The target is a STAS domain-containing protein from Rhodospirillales, possibly one domain of a longer chain, and the binder is a nanobody.

Target sequence: MDYAFTTIEGCDGILLSGRCTYEDGTRFHDMLRDWDFAASPKVPIDLRFVTFIDSAAIGMMFILANRCREAGGHIIASGAAPHILRALRRAALDRYMEFR

Starting nanobody: QVQLVESGGGLVQAGGSLRLSCAASRRTLRRLSIAWFRQAPGKEREFVAKISPRDGSTTYGDSVKGRFTISRDNAEYLVYLQMDSLKPEDTAVYYCAALDPYPVGGKQWVDVYWGQGTQVTVSS

A model of the two together, with the target as the first chain:
């Protein structure tokens, strides 16, 4: 998994790419540390470049959502391939973020 | 300003092959990841393949893995998408995109640039 910050519809957001797996814990923690949750109540996430996601990475997405909610914000995830979106919805992540 | 121009689209029979090209500047190809996406009528844009600038590492979407190959020709300033064993489901407008990374304040940022697209039609 690679991550970078980007502009999405005029707001700062996050682009994820590649395979998001249990091996990405360090990169995920670095991403959480680098993101200013207090300054950005909306957190757009671009999932167009994500090719695979496992259950550990879904758990990391829950951590991201909880951190955002604690700061009074919310997440909008967009562009997930159908099989990625299906995995995220089966894990009930759509209760914690908006998918477009 | 990153400018990308796709070419090589057309009509091909199922089971056939086609090679798409994405033209970019030399500086673009040395620095940027290049990706291919496709969009079929009434569907959302789907990731197809990506090639990294330095090590040439590649990533593929599940629907095309084993059939499509992305490659780079630095001498011609082109990125190719070789599409083999084509199926009617591969019919789409194919876009190339560039991921332009840059650091700000010790954090990695990226801009995404898009080409105009080229039509691929696979007849049964």
């Amino acid at each position: 998994m690679d991550y970078a910050f980007t502009t999405i519809e005029g707001c700062d957001g996050i682009l994820l790419s590649g395979r998001c797996t249990y091996e990405d814990g360090t990169r995920f923690h670095d991403m959480l540390r680098d993101w200013d949750f207090a300054a950005s109540p909306k957190v757009p996430i671009d999932l167009r470049f994500v090719t695979f996601i496992d259950s550990a990475a879904i758990g990391m997405m829950f951590i991201l959502a909880n951190r955002c909610r604690e700061a009074g914000g919310h997440i909008i995830a967009s562009g997930a391939a159908p099989h990625i979106l299906r995995a995220l919805r089966r894990a009930a992540l759509d209760r914690y973020m908006e998918f477009r | 300003q990153v400018q990308l121009v796709e070419s090589g689209g057309g009509l091909v029979q199922a089971g056939g092959s086609l090679r798409l090209s994405c033209a970019a500047s030399r500086r673009t190809l040395r620095r940027l990841s290049i990706a291919w996406f496709r969009q079929a009528p009434g569907k959302e844009r789907e990731f197809v393949a990506k090639i990294s600038p330095r090590d040439g590492s590649t990533t593929y979407g599940d629907s095309v893995k084993g059939r499509f190959t992305i490659s780079r020709d630095n001498a011609e300033y082109l990125v190719y998408l070789q599409m083999d064993s084509l199926k009617p489901e591969d019919t789409a407008v194919y876009y190339c995109a560039a991921l332009d990374p840059y650091p700000v304040g010790g954090k990695q940022w990226v801009d995404v640039y898009w080409g105009q697209g080229t039509q691929v039609t696979v007849s049964s």

Nanobody residues are counted straight along the chain shown, not by an antibody numbering scheme. The structures, contacts and outcomes below are all computed; no measured affinities stand behind them, so read every one as a prediction.

Trial 1 makes three replacements in the nanobody: Leu29 to Ile in CDR1, and Pro103 to Leu and Gln108 to Pro in CDR3. Upon these changes, the complex with the target is predicted to form more readily, so all three are carried forward. Only position 108 touches the target steadily. Gln108 pairs backbone to backbone with the target's Phe5, and Pro108 keeps that hydrogen bond while its side chain also rests against Tyr3 and Ala4. A likely reason for the gain is that a nonpolar ring suits this nonpolar patch better than a polar amide does. Positions 29 and 103 show no steady contact before or after, but their share can't be ruled out.

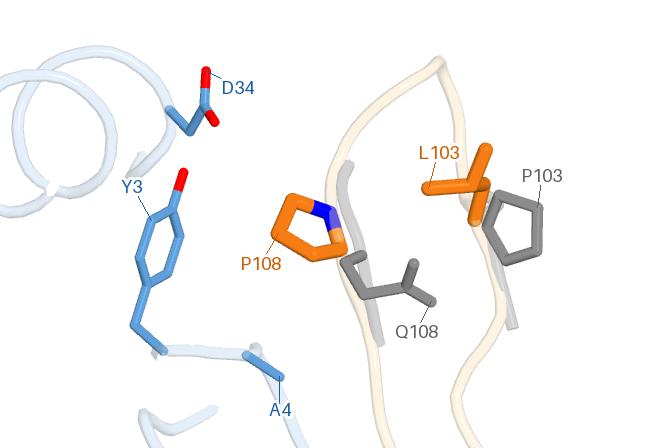
Gln108 to Pro and Pro103 to Leu in the nanobody, with the old side chains gray, the new ones orange, and the target's Tyr3, Ala4 and Asp34 blue. Here and below, any dashes link polar atoms that lie close in one sampled model; the text counts only contacts that most of the models share.

Trial 2 evaluates Leu99 to Ala with Lys107 to Ile, both in CDR3. This binder is predicted to bind far more weakly than the best design so far, which stays as it was. Leu99 lies against the target's Phe49, and Ala99 loses that contact. Lys107 packs on Phe5 and Asp34, and its side chain hydrogen-bonds to the backbone of Asp34. Ile107 still packs on both residues but can't make the hydrogen bond. The probable cost is one greasy contact plus one polar one, though the pair doesn't show which matters more.

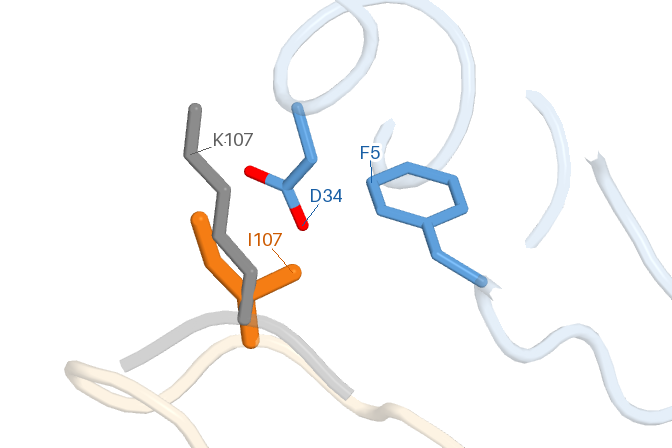
Lys107 to Ile in the nanobody, beside the target's Phe5 and Asp34.

Trial 3 keeps to CDR3, with Leu99 to Phe and Val112 to Ile. Provided both are present, the binder's hold on the target is predicted to loosen, and the best design so far is kept. Phe99 still packs on the target's Phe49 and adds Leu15, so the contact at that position actually grows. The losses are elsewhere: the nanobody's Phe47 no longer reaches Thr51, and Val110 no longer packs on Leu15. Residue 112 makes only light contact either way, moving from Leu15 and Phe49 to Thr6. Perhaps the larger ring at 99 crowds its neighbors.

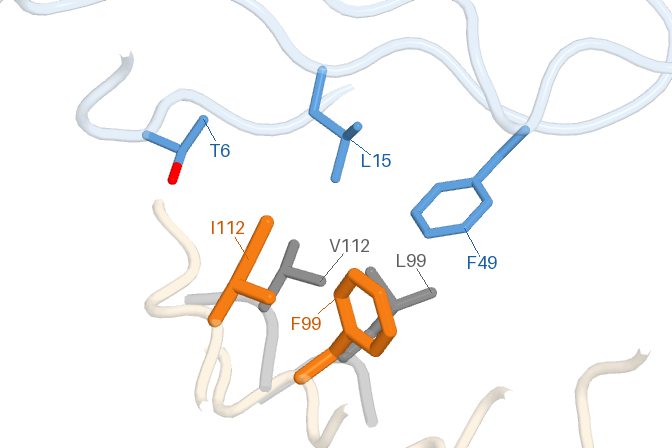
Leu99 to Phe and Val112 to Ile in the nanobody, with the target's Thr6, Leu15 and Phe49.

Trial 4 pairs Thr59 to Leu in CDR2 with Trp109 to Val in CDR3. Upon these replacements, the complex is predicted to form far less readily, and neither is kept. In the best design so far, Thr59 only brushes the target's Thr51, while Trp109 packs on Phe5, Thr6 and Asp12. The modelling gives no reliable placement for the new pair, so there are no new contacts to compare. Val is much smaller than Trp, and the lost bulk is a reasonable suspect, but Leu59 came along with it.

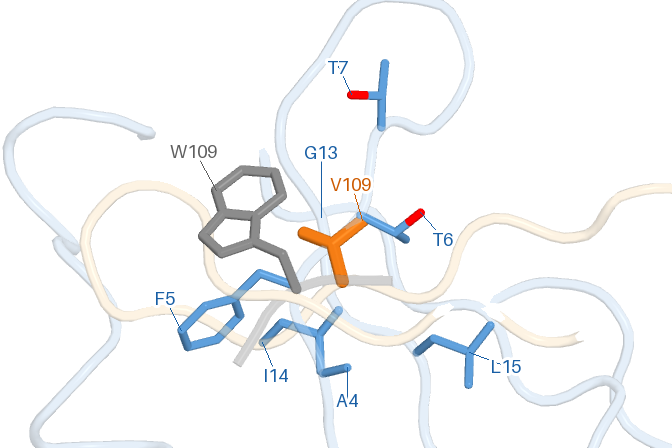
Trp109 to Val in the nanobody, laid onto the earlier design's pose, near the target's Phe5, Thr6, Thr7 and Leu15.

Trial 5 evaluates Lys107 to Asn and Val110 to Asn, again in CDR3. This binder is predicted to bind far more weakly than the best design so far, which remains in place. Val110 packs on the target's Ala4 and Leu15, and its backbone hydrogen-bonds with Phe5 and to Thr6. Lys107 has the Phe5 and Asp34 contacts described above. With both changed to Asn, no binding arrangement can be trusted. A polar amide is probably a poor match for the nonpolar surroundings of Val110, but the two replacements can't be separated.

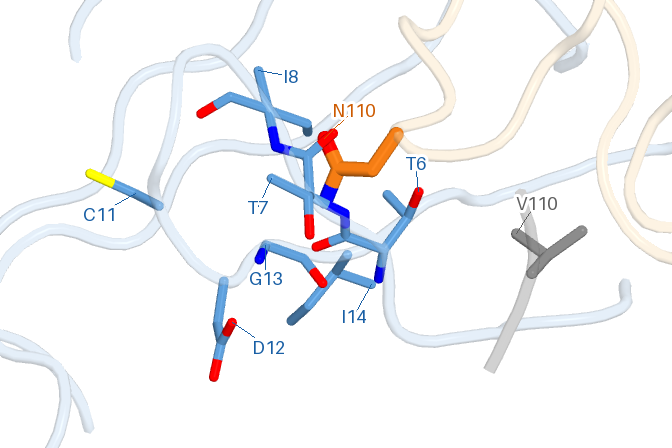
Val110 to Asn in the nanobody, laid onto the earlier design's pose, near the target's Thr6, Thr7 and Asp12.

Trial 6 combines Ala35 to Leu in CDR1 with Pro108 to Trp in CDR3. Provided both are present, the binder's hold is predicted to loosen, so the best design so far stands. Leu35 packs on the target's Phe49, which Ala35 only grazed. Trp108 keeps the backbone pairing with Phe5 but loses the packing on Tyr3 and Ala4. Around them, Glu44 gains Pro82, Val112 and Trp114 gain Phe49, and Phe37 loses Arg48. Trp may simply be too large for the spot Pro108 fills. More contacts overall don't mean a better prediction here.

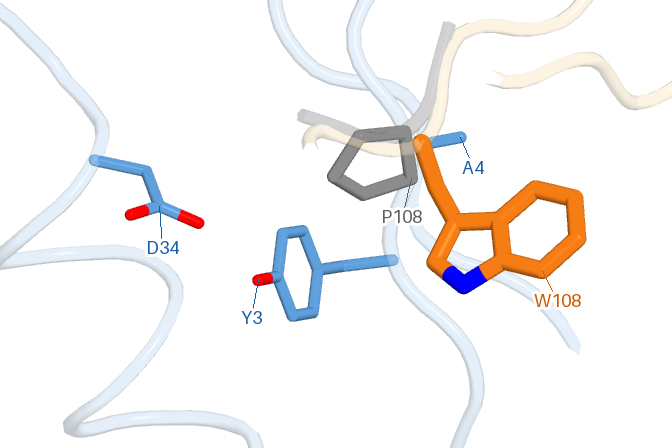
Pro108 to Trp in the nanobody, beside the target's Tyr3, Ala4 and Asp34.

Trial 7 makes the replacements Arg30 to Thr in CDR1 and Val112 to Ile in CDR3. Upon these changes, the complex is predicted to form more readily, and both are carried forward. Residue 30 has no steady contact with the target before or after. Val112 lightly touches the target's Leu15 and Phe49, and Ile112 touches those two plus Asp46 and Arg48, still lightly. The slightly larger nonpolar side chain may fill this edge better, but Thr30 could also contribute. The same Ile112 was in trial 3 alongside Phe99, so that weaker result needn't be blamed on Ile112.

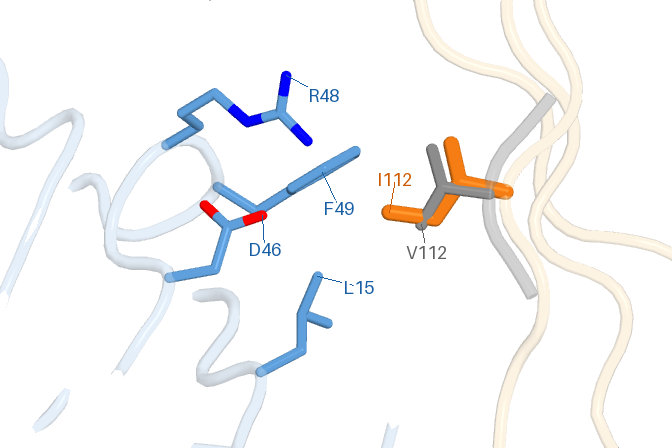
Val112 to Ile in the nanobody, with the target's Leu15, Asp46, Arg48 and Phe49.

Trial 8 evaluates Lys50 to Pro in CDR2 with Leu99 to Ile and Lys107 to Gly in CDR3. This binder is predicted to bind far more weakly than the best design so far, which is unchanged. Lys50 lightly touches the target's Ser17 and Phe49, Leu99 packs on Phe49, and Lys107 holds Phe5 and Asp34. The new version has no dependable pose. Gly107 has no side chain to replace what Lys107 does, which is the plainest likely loss, but three changes at once leave the blame shared.

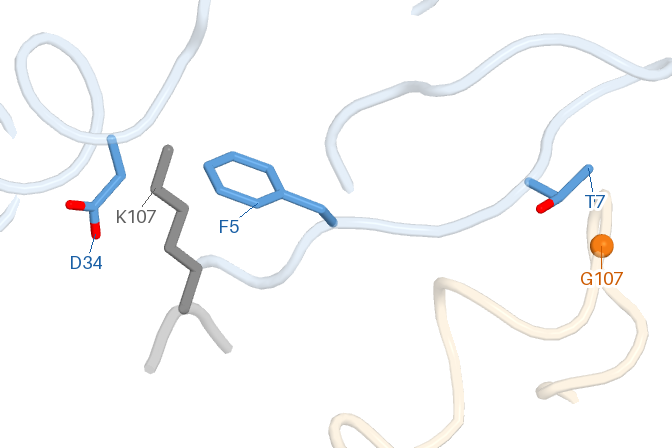
Lys107 to Gly in the nanobody, laid onto the earlier design's pose, near the target's Phe5, Thr7 and Asp34.

Trial 9 brings together Ala35 to Leu in CDR1 and two CDR3 replacements, Lys107 to Asp and Trp109 to Arg. Provided all three are present, the binder's hold is predicted to loosen greatly, and none is kept. Asp107 would put a negative charge near the target's Asp34, where Lys107 brought a positive one, and that repulsion is a sensible suspect. Arg109 also replaces the large aromatic face that packs on Phe5, Thr6 and Asp12. The modelled complex is too uncertain to say where either new side chain goes.

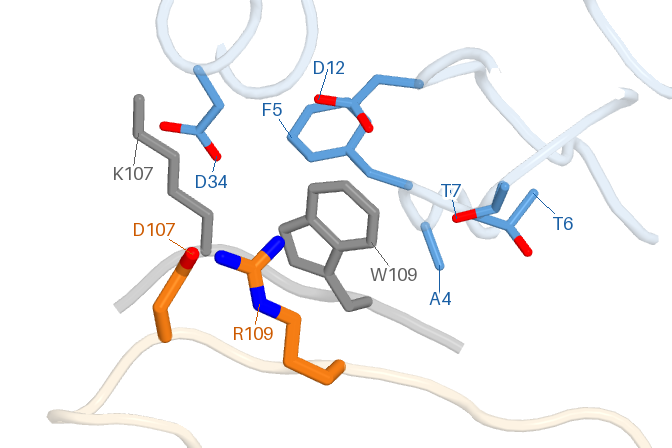
Trp109 to Arg and Lys107 to Asp in the nanobody, laid onto the earlier design's pose, with the target's Phe5, Thr6, Asp12 and Asp34.

Trial 10 changes three CDR3 positions: Leu99 to Ile, Lys107 to Arg and Ile112 to Thr. Upon these replacements, the complex is predicted to form far less readily, and the best design so far holds its place. Arg107 keeps the positive charge, so if it is part of the problem, charge alone isn't enough at 107; size or shape may count too. Thr112 is also more polar than the Ile that touches Leu15, Asp46, Arg48 and Phe49. With no firm pose, the contacts can't settle which change does the harm.

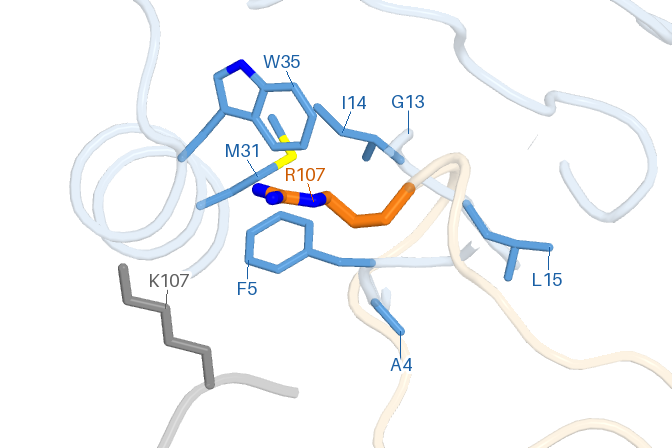
Lys107 to Arg in the nanobody, laid onto the earlier design's pose, near the target's Phe5, Leu15, Met31 and Trp35.

Trial 11 evaluates Pro101 to Phe and Pro108 to Leu in CDR3. This binder is predicted to bind more weakly than the best design so far, which is retained. Pro101 has no steady contact, whereas Phe101 packs on the target's Ala4. Pro108, which in the current best packs on Tyr3, becomes a Leu that packs on Ala4 instead, with the backbone pairing to Phe5 intact. Nothing in these contacts clearly explains the drop.

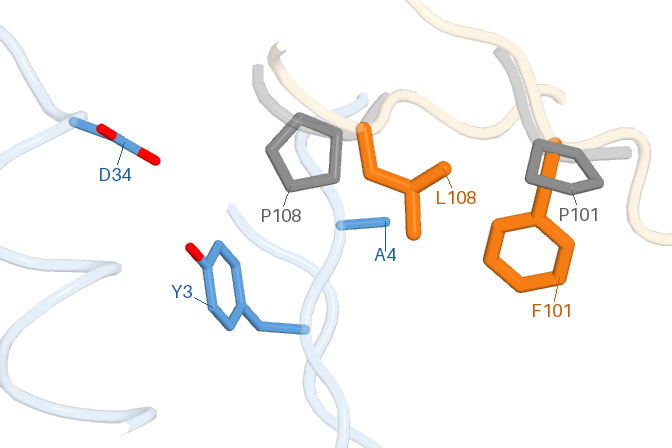
Pro108 to Leu and Pro101 to Phe in the nanobody, with the target's Tyr3, Ala4 and Asp34.

Trial 12 combines Val104 to Arg with Pro108 to Leu, both in CDR3. Provided both are present, the binder's hold is predicted to stay about the same, so the best design so far isn't replaced. Arg104 forms a salt bridge with the target's Asp12, where Val104 had no steady contact. Leu108 again trades Tyr3 for Ala4, and Lys50 gains packing on Phe49. The opposite charges suit each other, yet the prediction shows no net benefit. An exposed salt bridge often pays back little, because both charges must give up water.

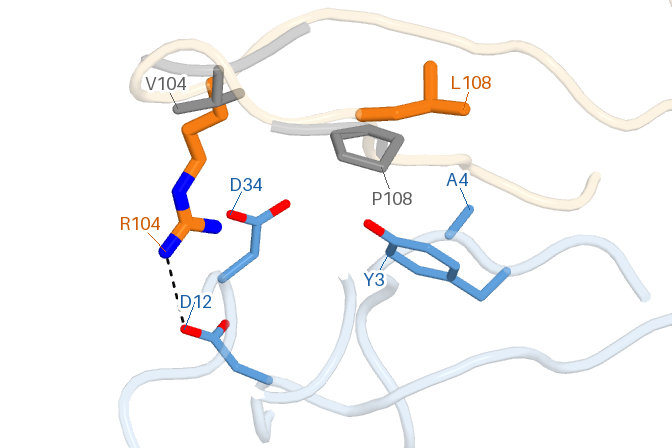
Pro108 to Leu and Val104 to Arg in the nanobody, with the target's Tyr3, Ala4, Asp12 and Asp34.

Trial 13 makes Ala35 to Ser in CDR1, and Leu99 to Ser and Pro108 to Val in CDR3. Upon these replacements, the complex is predicted to form far less readily, and all three are dropped. The nanobody shifts on the target. Ser99 only grazes Phe49, Val108 keeps the Phe5 pairing but not the Tyr3 packing, and Ser35 touches Phe49 as lightly as Ala35 did. Phe47 also loses Phe49, and Val110 loses Leu15. A small polar Ser is probably a weak partner for an aromatic ring, though the shift involves all three changes.

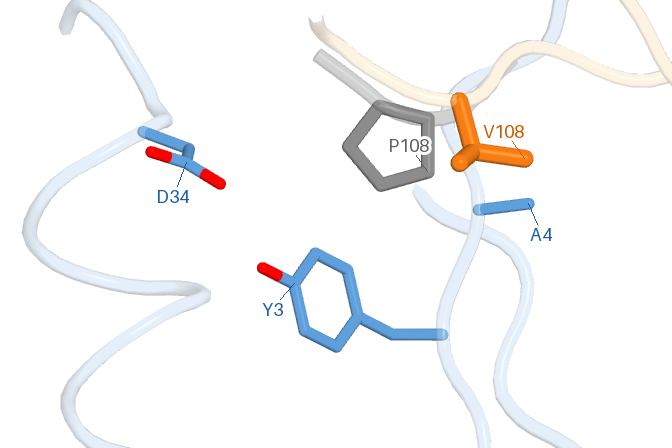
Pro108 to Val in the nanobody, beside the target's Tyr3, Ala4 and Asp34.

Trial 14 evaluates Arg31 to Thr in CDR1 with Pro108 to Leu in CDR3. This binder is predicted to bind more weakly than the best design so far, which stays. Residue 31 has no steady contact in either version. Leu108 once more packs on the target's Ala4 rather than Tyr3 and keeps its backbone bond with Phe5. That is the same local picture as in trial 12, where the prediction held level, so the contacts don't explain the difference.

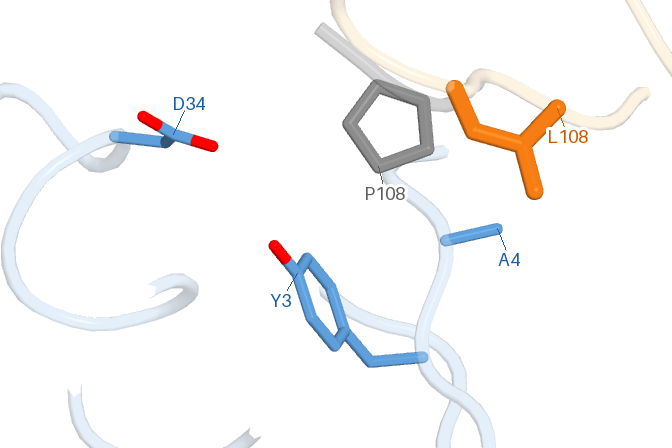
Pro108 to Leu in the nanobody, with the target's Tyr3, Ala4 and Asp34.

Trial 15 pairs Leu32 to Met in CDR1 with Pro101 to Phe in CDR3. Provided both are present, the binder's hold is predicted to remain about the same, and the best design so far is kept. Phe101 packs on the target's Ala4, Pro108 now reaches Ala4 as well, and Lys50 gains Phe49. Residue 32 stays without steady contact. These extra contacts bring no predicted gain, perhaps because Ala4 offers so small a surface to a large ring.

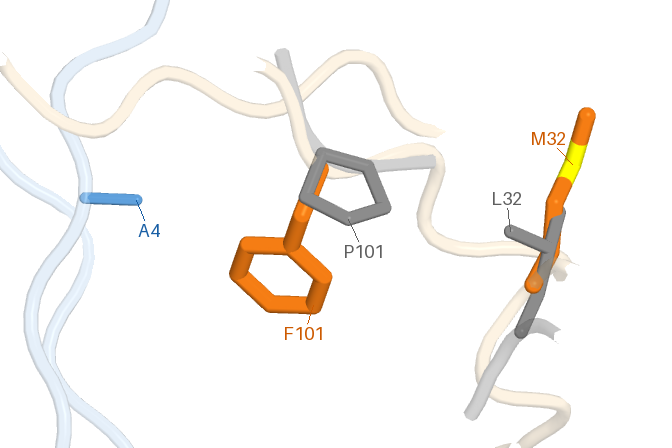
Pro101 to Phe and Leu32 to Met in the nanobody, with the target's Ala4.

Trial 16 changes CDR3 at three places: Leu99 to Phe, Val110 to Pro and Ile112 to Tyr. Upon these replacements, the complex is predicted to form far less readily, and the best design so far remains. Val110 hydrogen-bonds through its backbone with Phe5 and to Thr6. Proline has no backbone N-H to offer, so part of that pairing may be lost. Phe99 and Tyr112 also add bulk nearby, and no trustworthy pose shows which change does most.

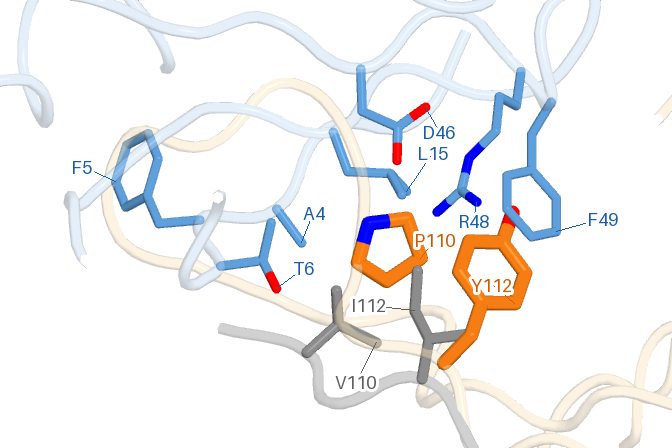
Val110 to Pro and Ile112 to Tyr in the nanobody, laid onto the earlier design's pose, with the target's Ala4, Phe5, Leu15 and Phe49.

Trial 17 evaluates Lys107 to Met with Val110 to Ile in CDR3. This binder is predicted to bind far more weakly than the best design so far, which is left alone. Met107 is long and flexible like Lys107 but has no charge, so the polar link to Asp34's backbone is a likely loss. Ile110 is only slightly larger than Val110. The model can't place this version with confidence, so a poor fit at 110 remains possible too.

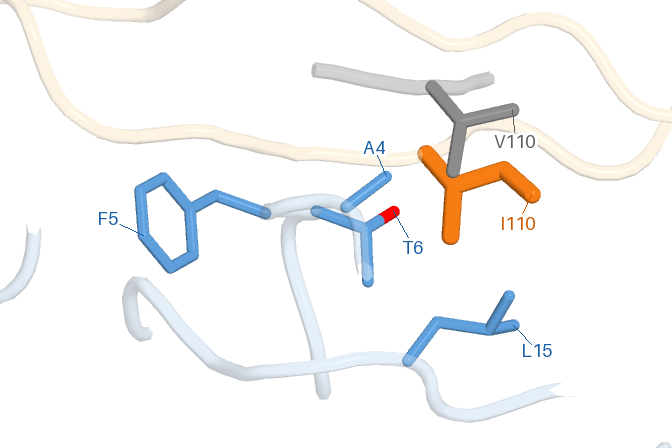
Val110 to Ile in the nanobody, laid onto the earlier design's pose, near the target's Ala4, Phe5, Thr6 and Leu15.

Trial 18 combines Leu32 to Met in CDR1, Pro53 to Ala in CDR2 and Pro108 to Leu in CDR3. Provided all three are present, the binder's hold is predicted to stay about the same, so nothing is carried forward. Residues 32 and 53 have no steady contact before or after. Leu108 swaps Tyr3 for Ala4 and keeps the Phe5 pairing. One nonpolar contact seems to stand in for another, at least in this company.

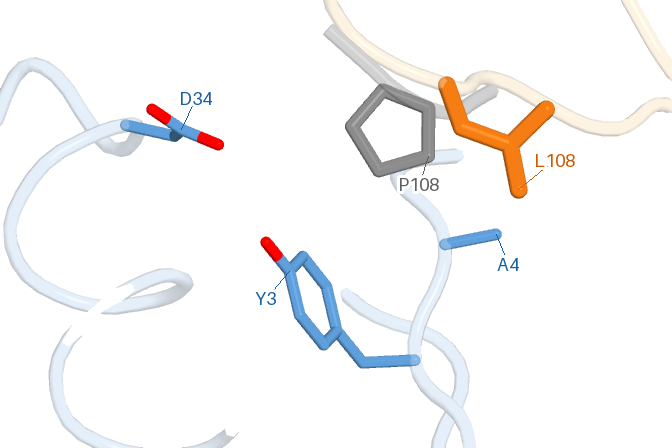
Pro108 to Leu in the nanobody, beside the target's Tyr3, Ala4 and Asp34.

Trial 19 makes Lys107 to Asp, Val110 to Ile and Ile112 to Tyr, all in CDR3. Upon these replacements, the complex is predicted to form far less readily, and the best design so far is unchanged. Asp107 again sets a negative charge near the target's Asp34, a plausible source of trouble. Ile110 and Tyr112 both enlarge side chains near Leu15. No pose is firm enough to divide the loss among them.

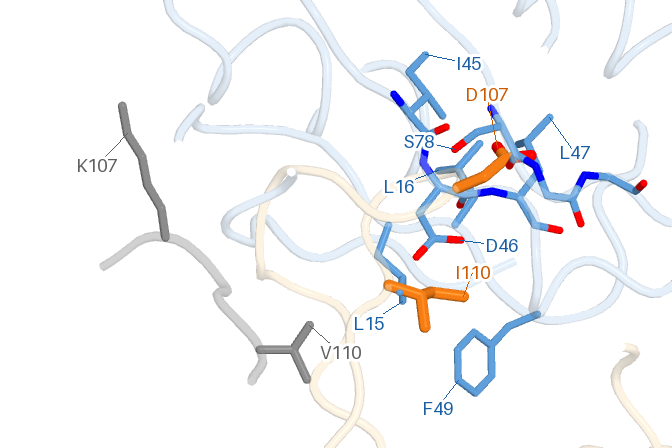
Val110 to Ile and Lys107 to Asp in the nanobody, laid onto the earlier design's pose, with the target's Leu15, Asp46 and Phe49.

The best design overall is therefore the one from trial 7. It carries Ile29, Thr30, Leu103, Pro108 and Ile112, and is predicted to bind far more strongly than the starting nanobody.

Best design: QVQLVESGGGLVQAGGSLRLSCAASRRTITRLSIAWFRQAPGKEREFVAKISPRDGSTTYGDSVKGRFTISRDNAEYLVYLQMDSLKPEDTAVYYCAALDPYLVGGKPWVDIYWGQGTQVTVSS

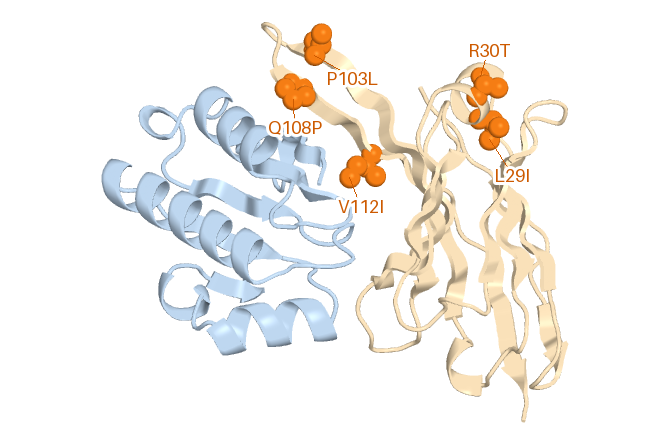
The whole complex, with the target pale blue, the nanobody pale orange, and the side chains that differ from the start shown as orange spheres.

So what does this target want from a binder? The predictions favor a mostly nonpolar CDR3 lying along the target's Tyr3 to Thr6 strand, with one well-placed lysine.

Keep Lys107. It packs on Phe5 and Asp34 and bonds to Asp34's backbone. Ile, Asn, Gly, Asp, Arg and Met all come with large predicted losses, always alongside other changes, so the case is strong but not isolated.

Keep Trp109 and Val110 as well. Trp109 covers Phe5, Thr6 and Asp12, and both Val and Arg there accompany large losses. Val110 fits against Ala4 and Leu15 while its backbone pairs with the strand; Asn, Pro and even Ile fare badly in combination.

At 99, a medium-sized greasy side chain facing Phe49 looks best. Leu is the safe choice, as Ala, Ser, Ile and Phe all appear only in weaker designs, never alone. At 112, Ile is favored, while Thr and Tyr appear only in much weaker combinations.

At 108, Pro is favored. Leu is level at best, and Trp and Val appear only in weaker designs. Nonpolar character helps, but it isn't the whole story.

The nanobody's Phe37 and Phe47 also cover Arg48, Phe49 and Thr51. Neither was varied, so leaving them alone is caution rather than a tested lesson.

Finally, don't chase contacts for their own sake. Phe101 on Ala4 and Arg104 with Asp12 both look attractive, yet neither brings a predicted improvement in the combinations tried.